# Editing an antibody against ribosomal protein L7/L12

The target is the bacterial 50S ribosomal protein L7/L12, and the binder is an antibody Fv. The site is a largely helical surface with an adjoining loop, mixing charged, polar and hydrophobic side chains.

Target sequence: MGEKSTPATATEDKKFDVILDNYGSNKINVIKEIRSILGLGLKEAKSFVESTPKMIKSSISSIEAEEIKSKFNSLGAGVSIK

Starting Fv: VH: EVKLEESGGGLVQPGGSMKLSCVASGFNFNNGDMNWVRQSPEKGLEWVAEIFYSIFKPVTYYAESVKGRFTISSDKSKRSVYLQMNNLRAEDTGIYFCSLFYNNLFYWGQGTLVTVSS VL: QAVVTQESALTTSPGETVTLTCRSSTGALTGDTSPNWVQEKPDHLFTGLIGGTSNRVPGVPARFSGSLIGDKAALTITGAQTDDEAIYFCALSGLEGFVFGGGTKLTVL

Co-folded model of the target and the binder:
């Protein structure tokens, strides 16, 4: 009897945080991606990746969050969306 | 299997220009960290340039010896990486390899010879 | 900037174990620089062997292994064969590009 309800307000307003949980086995390319996404210097991007878990982006759409997760997963890194 | 095929080498005079091409297959091009590496008798193997795709834009880096003269670029639809070389010098003579760095492993093409001579 | 140093030449015999080494002028090597080993055969034929310190490229024979020994990266060939005669380059990854050693010429007599 249950019909799933997807109110437009709840779906469209939902925002997500994206967390780098770990850099996996491809640390070098994870650092390069973080450097590009966050506009960090070389040293800062390395430090960011070495300090996981750490938030990459906050309060973003589901679509953008999944794009970020997909990219980092393809590099072998662990990413959570919350 | 990764395959890398370079082309475009040849003889060029000092101060001239040349464009190298590399066609790449056997991996997800969006995850490629593509490089040009050259070999000469005088300097051995020397990294020249790098391009990789970030989620938002391609990112490029250059060796100091070529900065301002060489430009690396790519065309995803053709699965190709290019090296535009301007203001060439005798010291740029060598065999130029297209190389992929993926999951900490290096893959190599067969190379294309560039000779800068009057 | 970093200088990568390798033995200039080594000689071994078929069936012997030989170890090539690679060190950096900037300090002890770790996995963070992804030590890679690349083989050059006589007609400028380059083949990747080892990356990430110890990971073999698919298709590379098991007699090739990589490790860290003290401050250095090492390539070990266990049971060398005559067709292993080649030049072997060490490569270290920076976050911007790579630095190569001068190569070790391995002779197998």
């Amino acid at each position: 009897m249950g019909e799933k309800s997807t109110p437009a307000t709840a779906t469209e307003d939902k925002k997500f945080d994206v967390i780098l949980d770990n850099y996996g086995s491809n640390k070098i390319n994870v650092i390069k991606e973080i450097r590009s996404i966050l506009g960090l210097g070389l040293k800062e991007a390395k430090s960011f990746v070495e300090s996981t878990p750490k938030m990459i982006k906050s309060s973003i759409s589901s679509i953008e969050a999944e794009e970020i997760k997909s990219k980092f997963n393809s590099l072998g890194a662990g990413v959570s969306i919350k | 299997e990764v395959k890398l095929e370079e082309s475009g080498g040849g003889l060029v005079q000092p101060g001239g220009s040349m464009k190298l091409s590399c066609v790449a297959s056997g991996f997800n091009f969006n995850n490629g960290d593509m490089n040009w590496v050259r070999q000469s008798p005088e300097k051995g193997l020397e990294w020249v340039a790098e391009i990789f795709y970030s989620i938002f834009k391609p990112v490029t880096y250059y060796a100091e010896s070529v900065k301002g003269r060489f430009t690396i670029s790519s065309d995803k639809s053709k699965r190709s990486v290019y090296l535009q070389m301007n203001n060439l010098r005798a010291e740029d003579t060598g065999i130029y390899f297209c190389s992929l760095f993926y999951n900490n492993l290096f893959y190599w093409g067969q190379g294309t010879l560039v000779t800068v001579s009057s | 900037q970093a200088v990568v140093t390798q033995e200039s030449a080594l000689t071994t015999s078929p069936g012997e174990t030989v170890t090539l080494t690679c060190r950096s002028s900037t300090g002890a090597l770790t996995g963070d620089t992804s030590p890679n080993w690349v083989q050059e055969k006589p007609d400028h034929l380059f083949t990747g062997l080892i990356g990430g310190t110890s990971n073999r490229v698919p298709g590379v024979p098991a007699r090739f292994s990589g490790s860290l020994i003290g401050d250095k990266a090492a390539l070990t060939i266990t049971g060398a064969q005559t067709d292993d005669e080649a030049i072997y380059f060490c490569a270290l990854s920076g976050l911007e590009g790579f630095v190569f050693g001068g190569g070790t010429k391995l002779t197998v007599l």

Nothing here is measured in a lab: the structures are predicted, and each effect is judged from a computed score. Binder residues are marked VH or VL and numbered sequentially along each chain; unmarked residues belong to the target. Each step edits the template, the best design so far, and is compared with it.

## Step 1: VH F52Y

What does a hydroxyl on this CDR-H2 ring do? It is predicted to be neutral. Phenylalanine rests against K32; tyrosine also reaches N29 and E33, hydrogen bonding to the backbone of the first and to the second. The new bonds may only repay the cost of displacing water. The template stays.

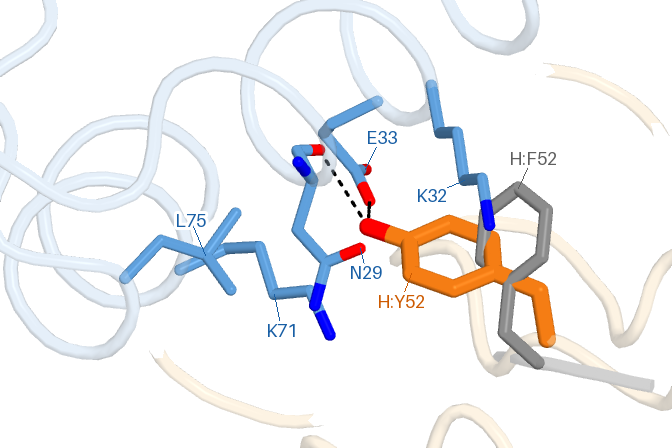
VH F52Y near N29, K32 and E33, with the old side chain gray, the new one orange and target residues blue. Each close-up shows one of several predicted models, with close polar atoms joined by dashes; the text follows the consensus of the predictions, so the two can differ.

## Step 2: VH S54D

How does aspartate fare in place of this CDR-H2 serine? The modelled interaction gets stronger, and the edit enters the template. Serine hydrogen bonds to E33 and S36. Aspartate keeps the S36 bond and fits against S36 and I37, while VH N31 switches its bond from S74 to S70. Closer seating on the helix may outweigh the lost E33 bond.

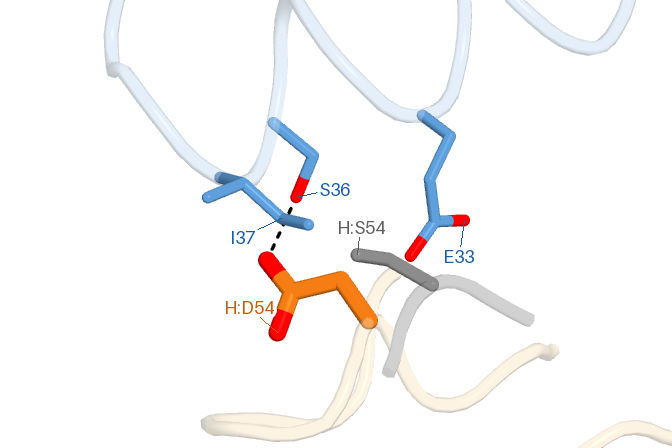
VH S54D with E33, S36 and I37.

## Step 3: VH Y53F + VL S34R

What follows from removing a CDR-H2 hydroxyl and putting arginine in CDR-L1? The pair is predicted to be strongly deleterious. In the template, VH Y53 bonds to K71 through its backbone and VL S34 sits against N26. The variant has no reliable placement, so crowding by arginine is only a possibility.

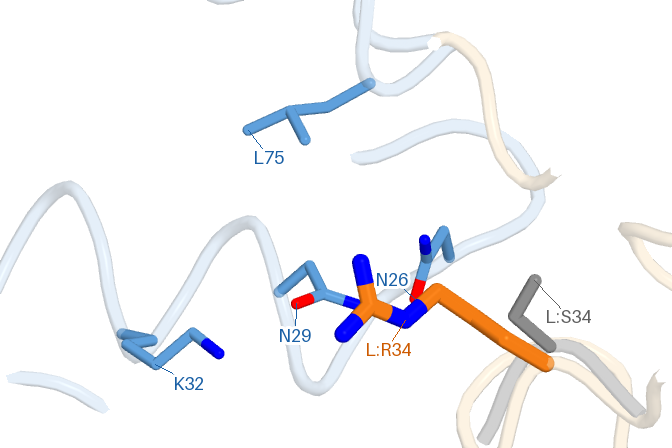
VL S34R, overlaid on the earlier pose, with N26, N29 and K32.

## Step 4: VH D54T

Can threonine stand in for aspartate? It is inferior by the score. The S36 hydrogen bond survives, but the side chain lies against E33 instead of I37, and VH K57 loses its bond to the S36 backbone. Bonding to S36 from this position is apparently not enough.

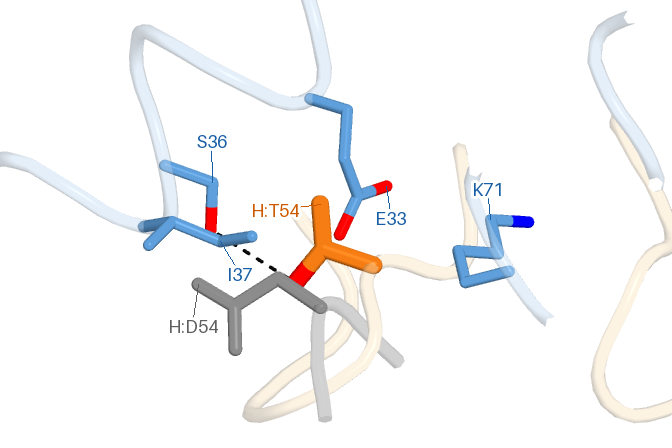
VH D54T with E33, S36 and I37.

## Step 5: VH N31W + VH D54F

What about aromatic rings at these CDR-H1 and CDR-H2 positions? They are expected to hurt badly. The original side chains hydrogen bond to S70 and S36, respectively, and both replacements are much bulkier. With no dependable model of the complex, neither can be singled out.

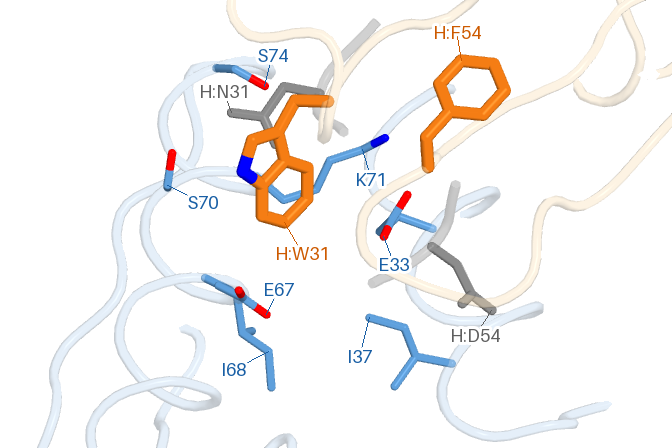
VH N31W + VH D54F, overlaid on the earlier pose, with E33, I37, S70, K71 and S74.

## Step 6: VH I55M

Is methionine interchangeable with isoleucine in CDR-H2? The modelled interaction gets weaker. Isoleucine nestles against E67, I68 and K71, whereas methionine misses I68. A rigid, branched side chain probably fills this patch better than a flexible one.

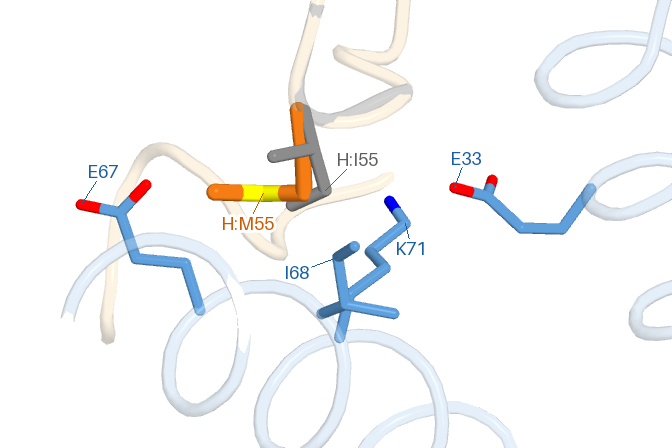
VH I55M with E67, I68 and K71.

## Step 7: VH N30T + VH Y53V

How do β-branched residues fare in CDR-H1 and CDR-H2? This pair is far inferior by the score, and its placement is uncertain. VH N30 only grazes K71, and VH Y53 binds it through the backbone. Those contacts do not explain the drop, though altered loop shape could.

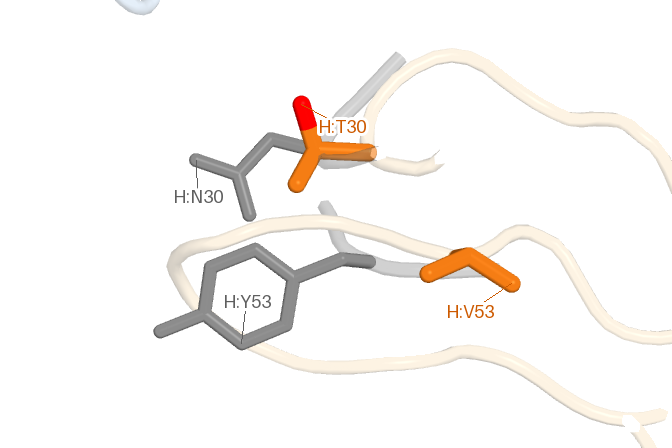
VH N30T + VH Y53V, with no target residue close enough to draw.

## Step 8: VH F56Y

What does a hydroxyl do further along CDR-H2? It is predicted to be beneficial and is carried forward. Phenylalanine contacts the target's I37, K57 and I68. Tyrosine keeps the first two and trades I68 for E64, to which it hydrogen bonds. The ring seems well placed to offer its hydroxyl to that carboxylate.

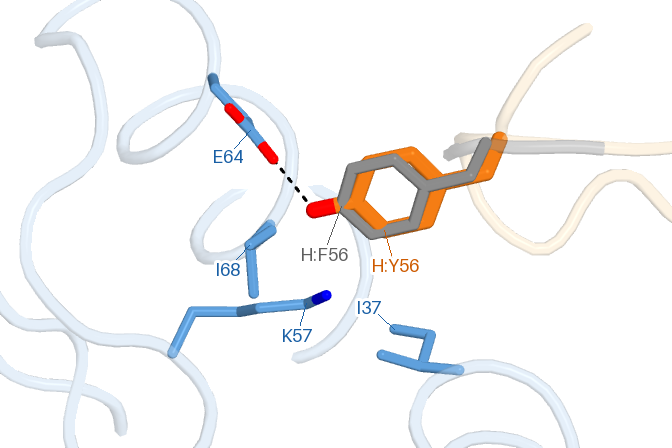
VH F56Y with the target's I37, K57, E64 and I68.

## Step 9: VH N31L + VH N103Q

What happens with leucine in CDR-H1 and a longer amide in CDR-H3? Together they are expected to help, and both join the template. Leucine gives up the S70 hydrogen bond but still lies against K71 and S74, where it may suit the lysine's hydrocarbon stem. VH Q103, like the asparagine, just brushes S74. VL S93 also moves its bond from N29 to N26. Neither edit can be credited alone.

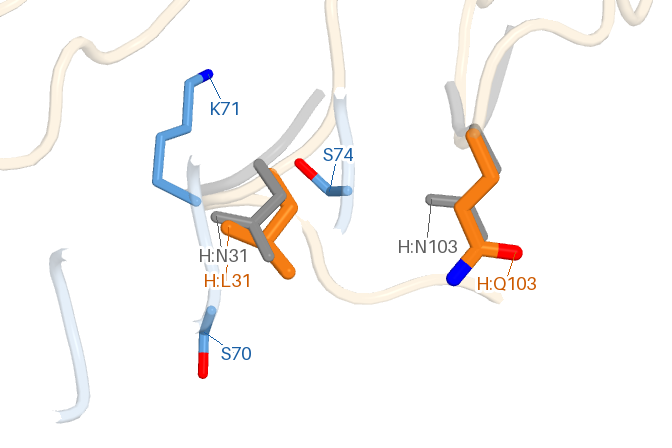
VH N31L + VH N103Q with S70, K71 and S74.

## Step 10: VH Y56G + VH N104D

What if CDR-H2 loses a ring and CDR-H3 gains a charge? The modelled interaction gets much weaker, with no trustworthy binding geometry. Glycine cannot reproduce tyrosine's packing or its E64 bond. VH N104 hydrogen bonds to S25 and N26, and aspartate lacks its side-chain donor. Either change could be responsible.

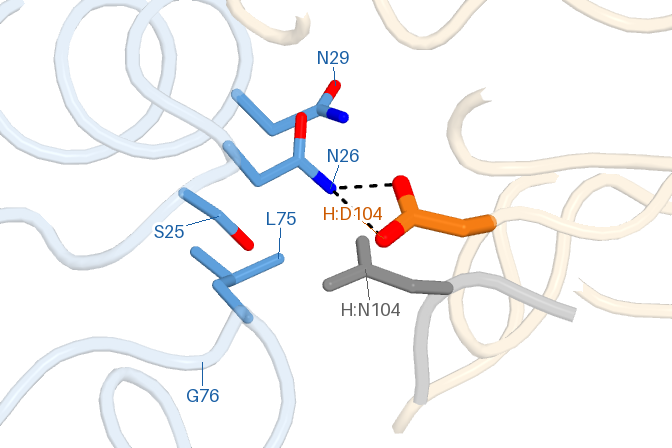
VH N104D with S25, N26 and N29.

## Step 11: VL G94T

Does a side chain at this CDR-L3 glycine matter? The score is essentially unchanged, so the template keeps glycine. It only skims I28, N29 and K32, while threonine bonds to K32 through its backbone. The side chain itself seems to add little.

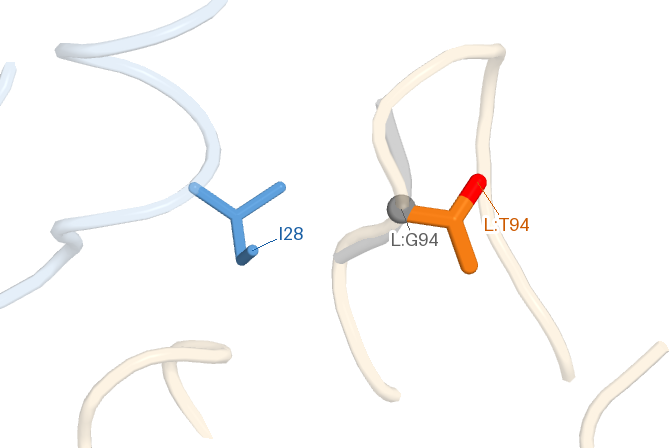
VL G94T with I28.

## Step 12: VL S34H

How does histidine do in CDR-L1? It is predicted to be deleterious. Serine sits against N26, but histidine scarcely reaches S25. VH N104 loses its S25 bond, and VL D32 its backbone bond with K27. The larger residue appears to unsettle the fit around this target loop.

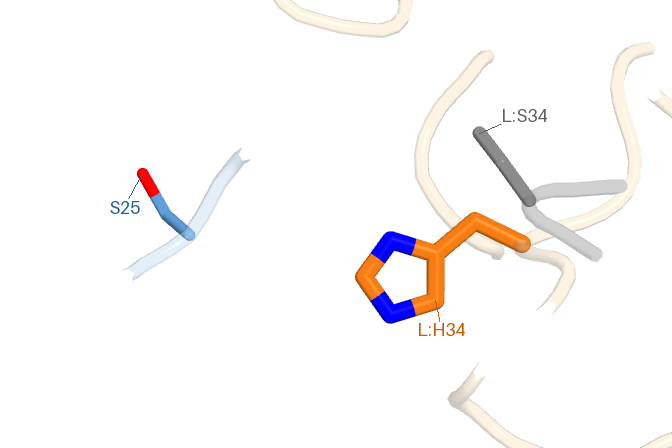
VL S34H with S25, the old binder overlaid on the new pose.

## Step 13: VH D54S

What does restoring serine do in the current template? It is expected to hurt considerably. Serine regains the E33 hydrogen bond but gives up aspartate's packing on S36 and I37. As with threonine, VH K57 loses the S36 backbone, suggesting that aspartate also helps position its neighbours.

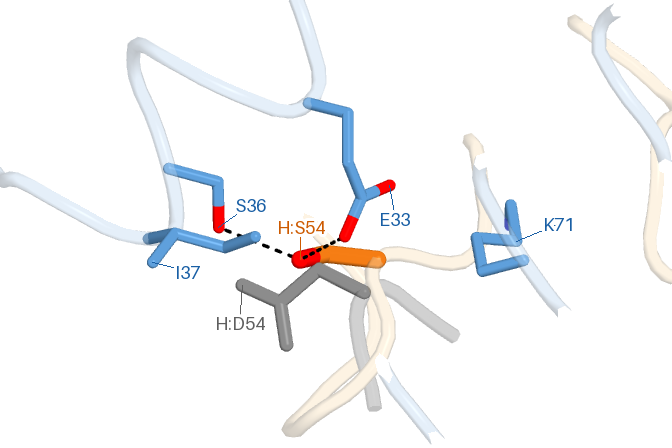
VH D54S with E33, S36 and I37.

## Step 14: VH Y53F + VH D54S

And if serine comes with phenylalanine next door? The pair is inferior to the template by the score. VH F53 preserves the backbone bond to K71, while serine again loses the I37 packing and VH K57 its bond to the S36 backbone. The contacts do not explain why the drop is milder than with serine alone.

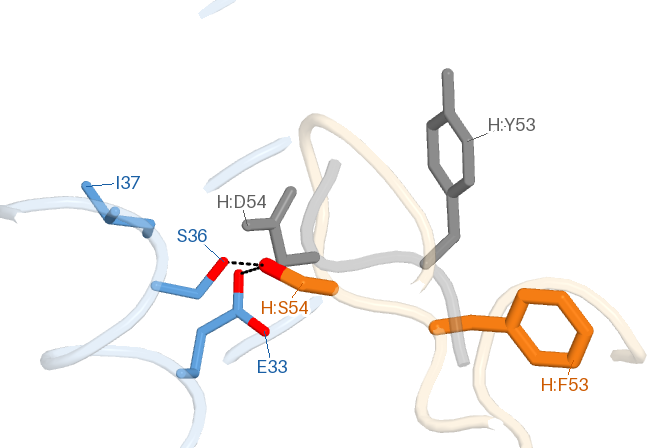
VH Y53F + VH D54S with E33, S36 and I37.

## Step 15: VL S34I

Does a hydrophobic residue suit this CDR-L1 position? The modelled interaction gets far weaker. Isoleucine meets I28 instead of N26, and the bond from VH N104 to S25 disappears, as it does with histidine. Small size seems to matter more here than a new hydrophobic contact.

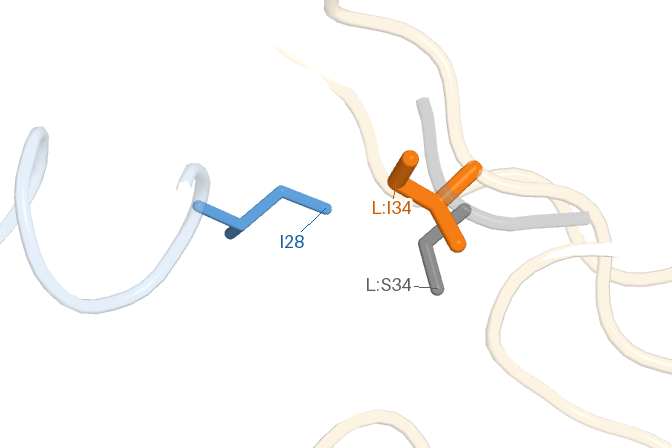
VL S34I with I28, the old binder overlaid on the new pose.

## Step 16: VH F101K

What does lysine do in place of this CDR-H3 ring? It is expected to hurt. Phenylalanine makes only glancing contact with N26 and N29, and lysine makes no consistent contact. VL E96 gains a salt bridge to R35, but the bonds from VH N104 to S25 and VL D32 to K27 go. The ring may support the surrounding loops.

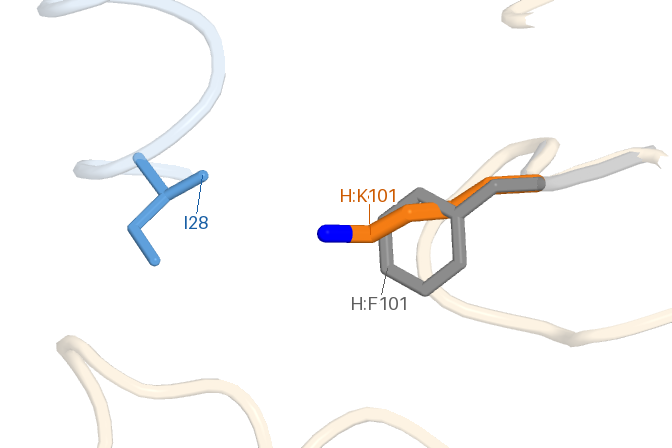
VH F101K with I28, the old binder overlaid on the new pose.

## Step 17: VH F52M + VH Y53F

Can these adjacent CDR-H2 aromatics be changed together? The result is far inferior by the score. Methionine still touches K32, and phenylalanine retains the backbone bond to K71. However, VH D54 loses its packing on S36 and I37 and sits near the like-charged E33. The loop probably shifts, though which edit moves it is unresolved.

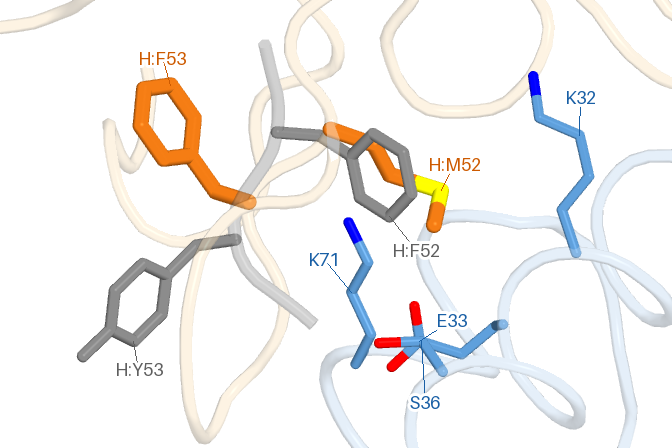
VH F52M + VH Y53F with K32, E33, S36 and K71.

## Step 18: VH Y53F + VL L95W

What if that phenylalanine accompanies tryptophan in CDR-L3? The combination is predicted to be highly deleterious. Tryptophan covers I28, I31 and L42 as leucine does and adds a backbone bond to K32, while VH F53 keeps its K71 bond. Yet VH D54, VH I55 and VH Y56 each lose a packing partner. The larger ring may tilt the Fv, but neither edit is tested alone.

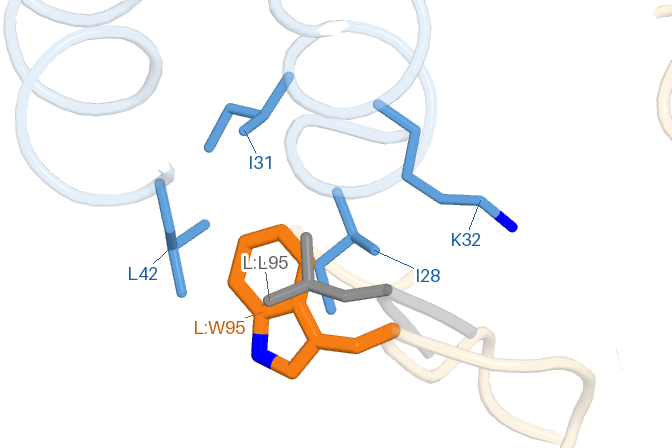
VL L95W with I28, I31, K32 and L42.

## The resulting design

The best design is the template from step 9, carrying VH N31L + VH S54D + VH F56Y + VH N103Q. Its predicted interaction is far stronger than the starting design's, and its interface is modelled with confidence.

Final Fv: VH: EVKLEESGGGLVQPGGSMKLSCVASGFNFNLGDMNWVRQSPEKGLEWVAEIFYDIYKPVTYYAESVKGRFTISSDKSKRSVYLQMNNLRAEDTGIYFCSLFYQNLFYWGQGTLVTVSS VL: QAVVTQESALTTSPGETVTLTCRSSTGALTGDTSPNWVQEKPDHLFTGLIGGTSNRVPGVPARFSGSLIGDKAALTITGAQTDDEAIYFCALSGLEGFVFGGGTKLTVL

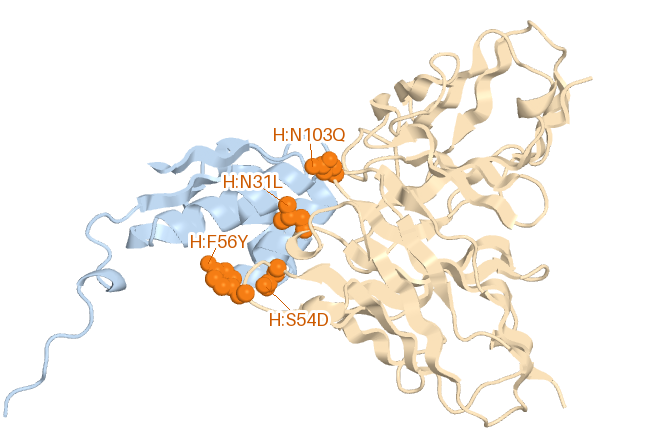
The final complex, with the target pale blue, the binder pale orange and side chains that differ from the start as orange spheres.

## What this target wants

CDR-H2 carries much of the modelled interface. The predictions favor aspartate at VH 54 against S36 and I37, branched isoleucine at VH 55 against E67, I68 and K71, and tyrosine at VH 56 to reach E64. At VH 52, either phenylalanine or tyrosine serves against K32, which also forms a salt bridge with VH E50. Leucine at VH 31, beside K71 and S74, is favored together with glutamine at VH 103.

Around S25 and N26, the predictions favor small serine at VL 34, with phenylalanine kept at VH 101. The best design also retains VH N104 for hydrogen bonds to that loop, VL L95 on the hydrophobic I28, I31 and L42, and VH Y53, although these are only ever changed in pairs.

The predictions argue against bulk at VL 34, serine or threonine at VH 54, methionine at VH 55 and lysine at VH 101. Extra hydrogen bonds alone do not guarantee a predicted gain, particularly when existing packing is lost.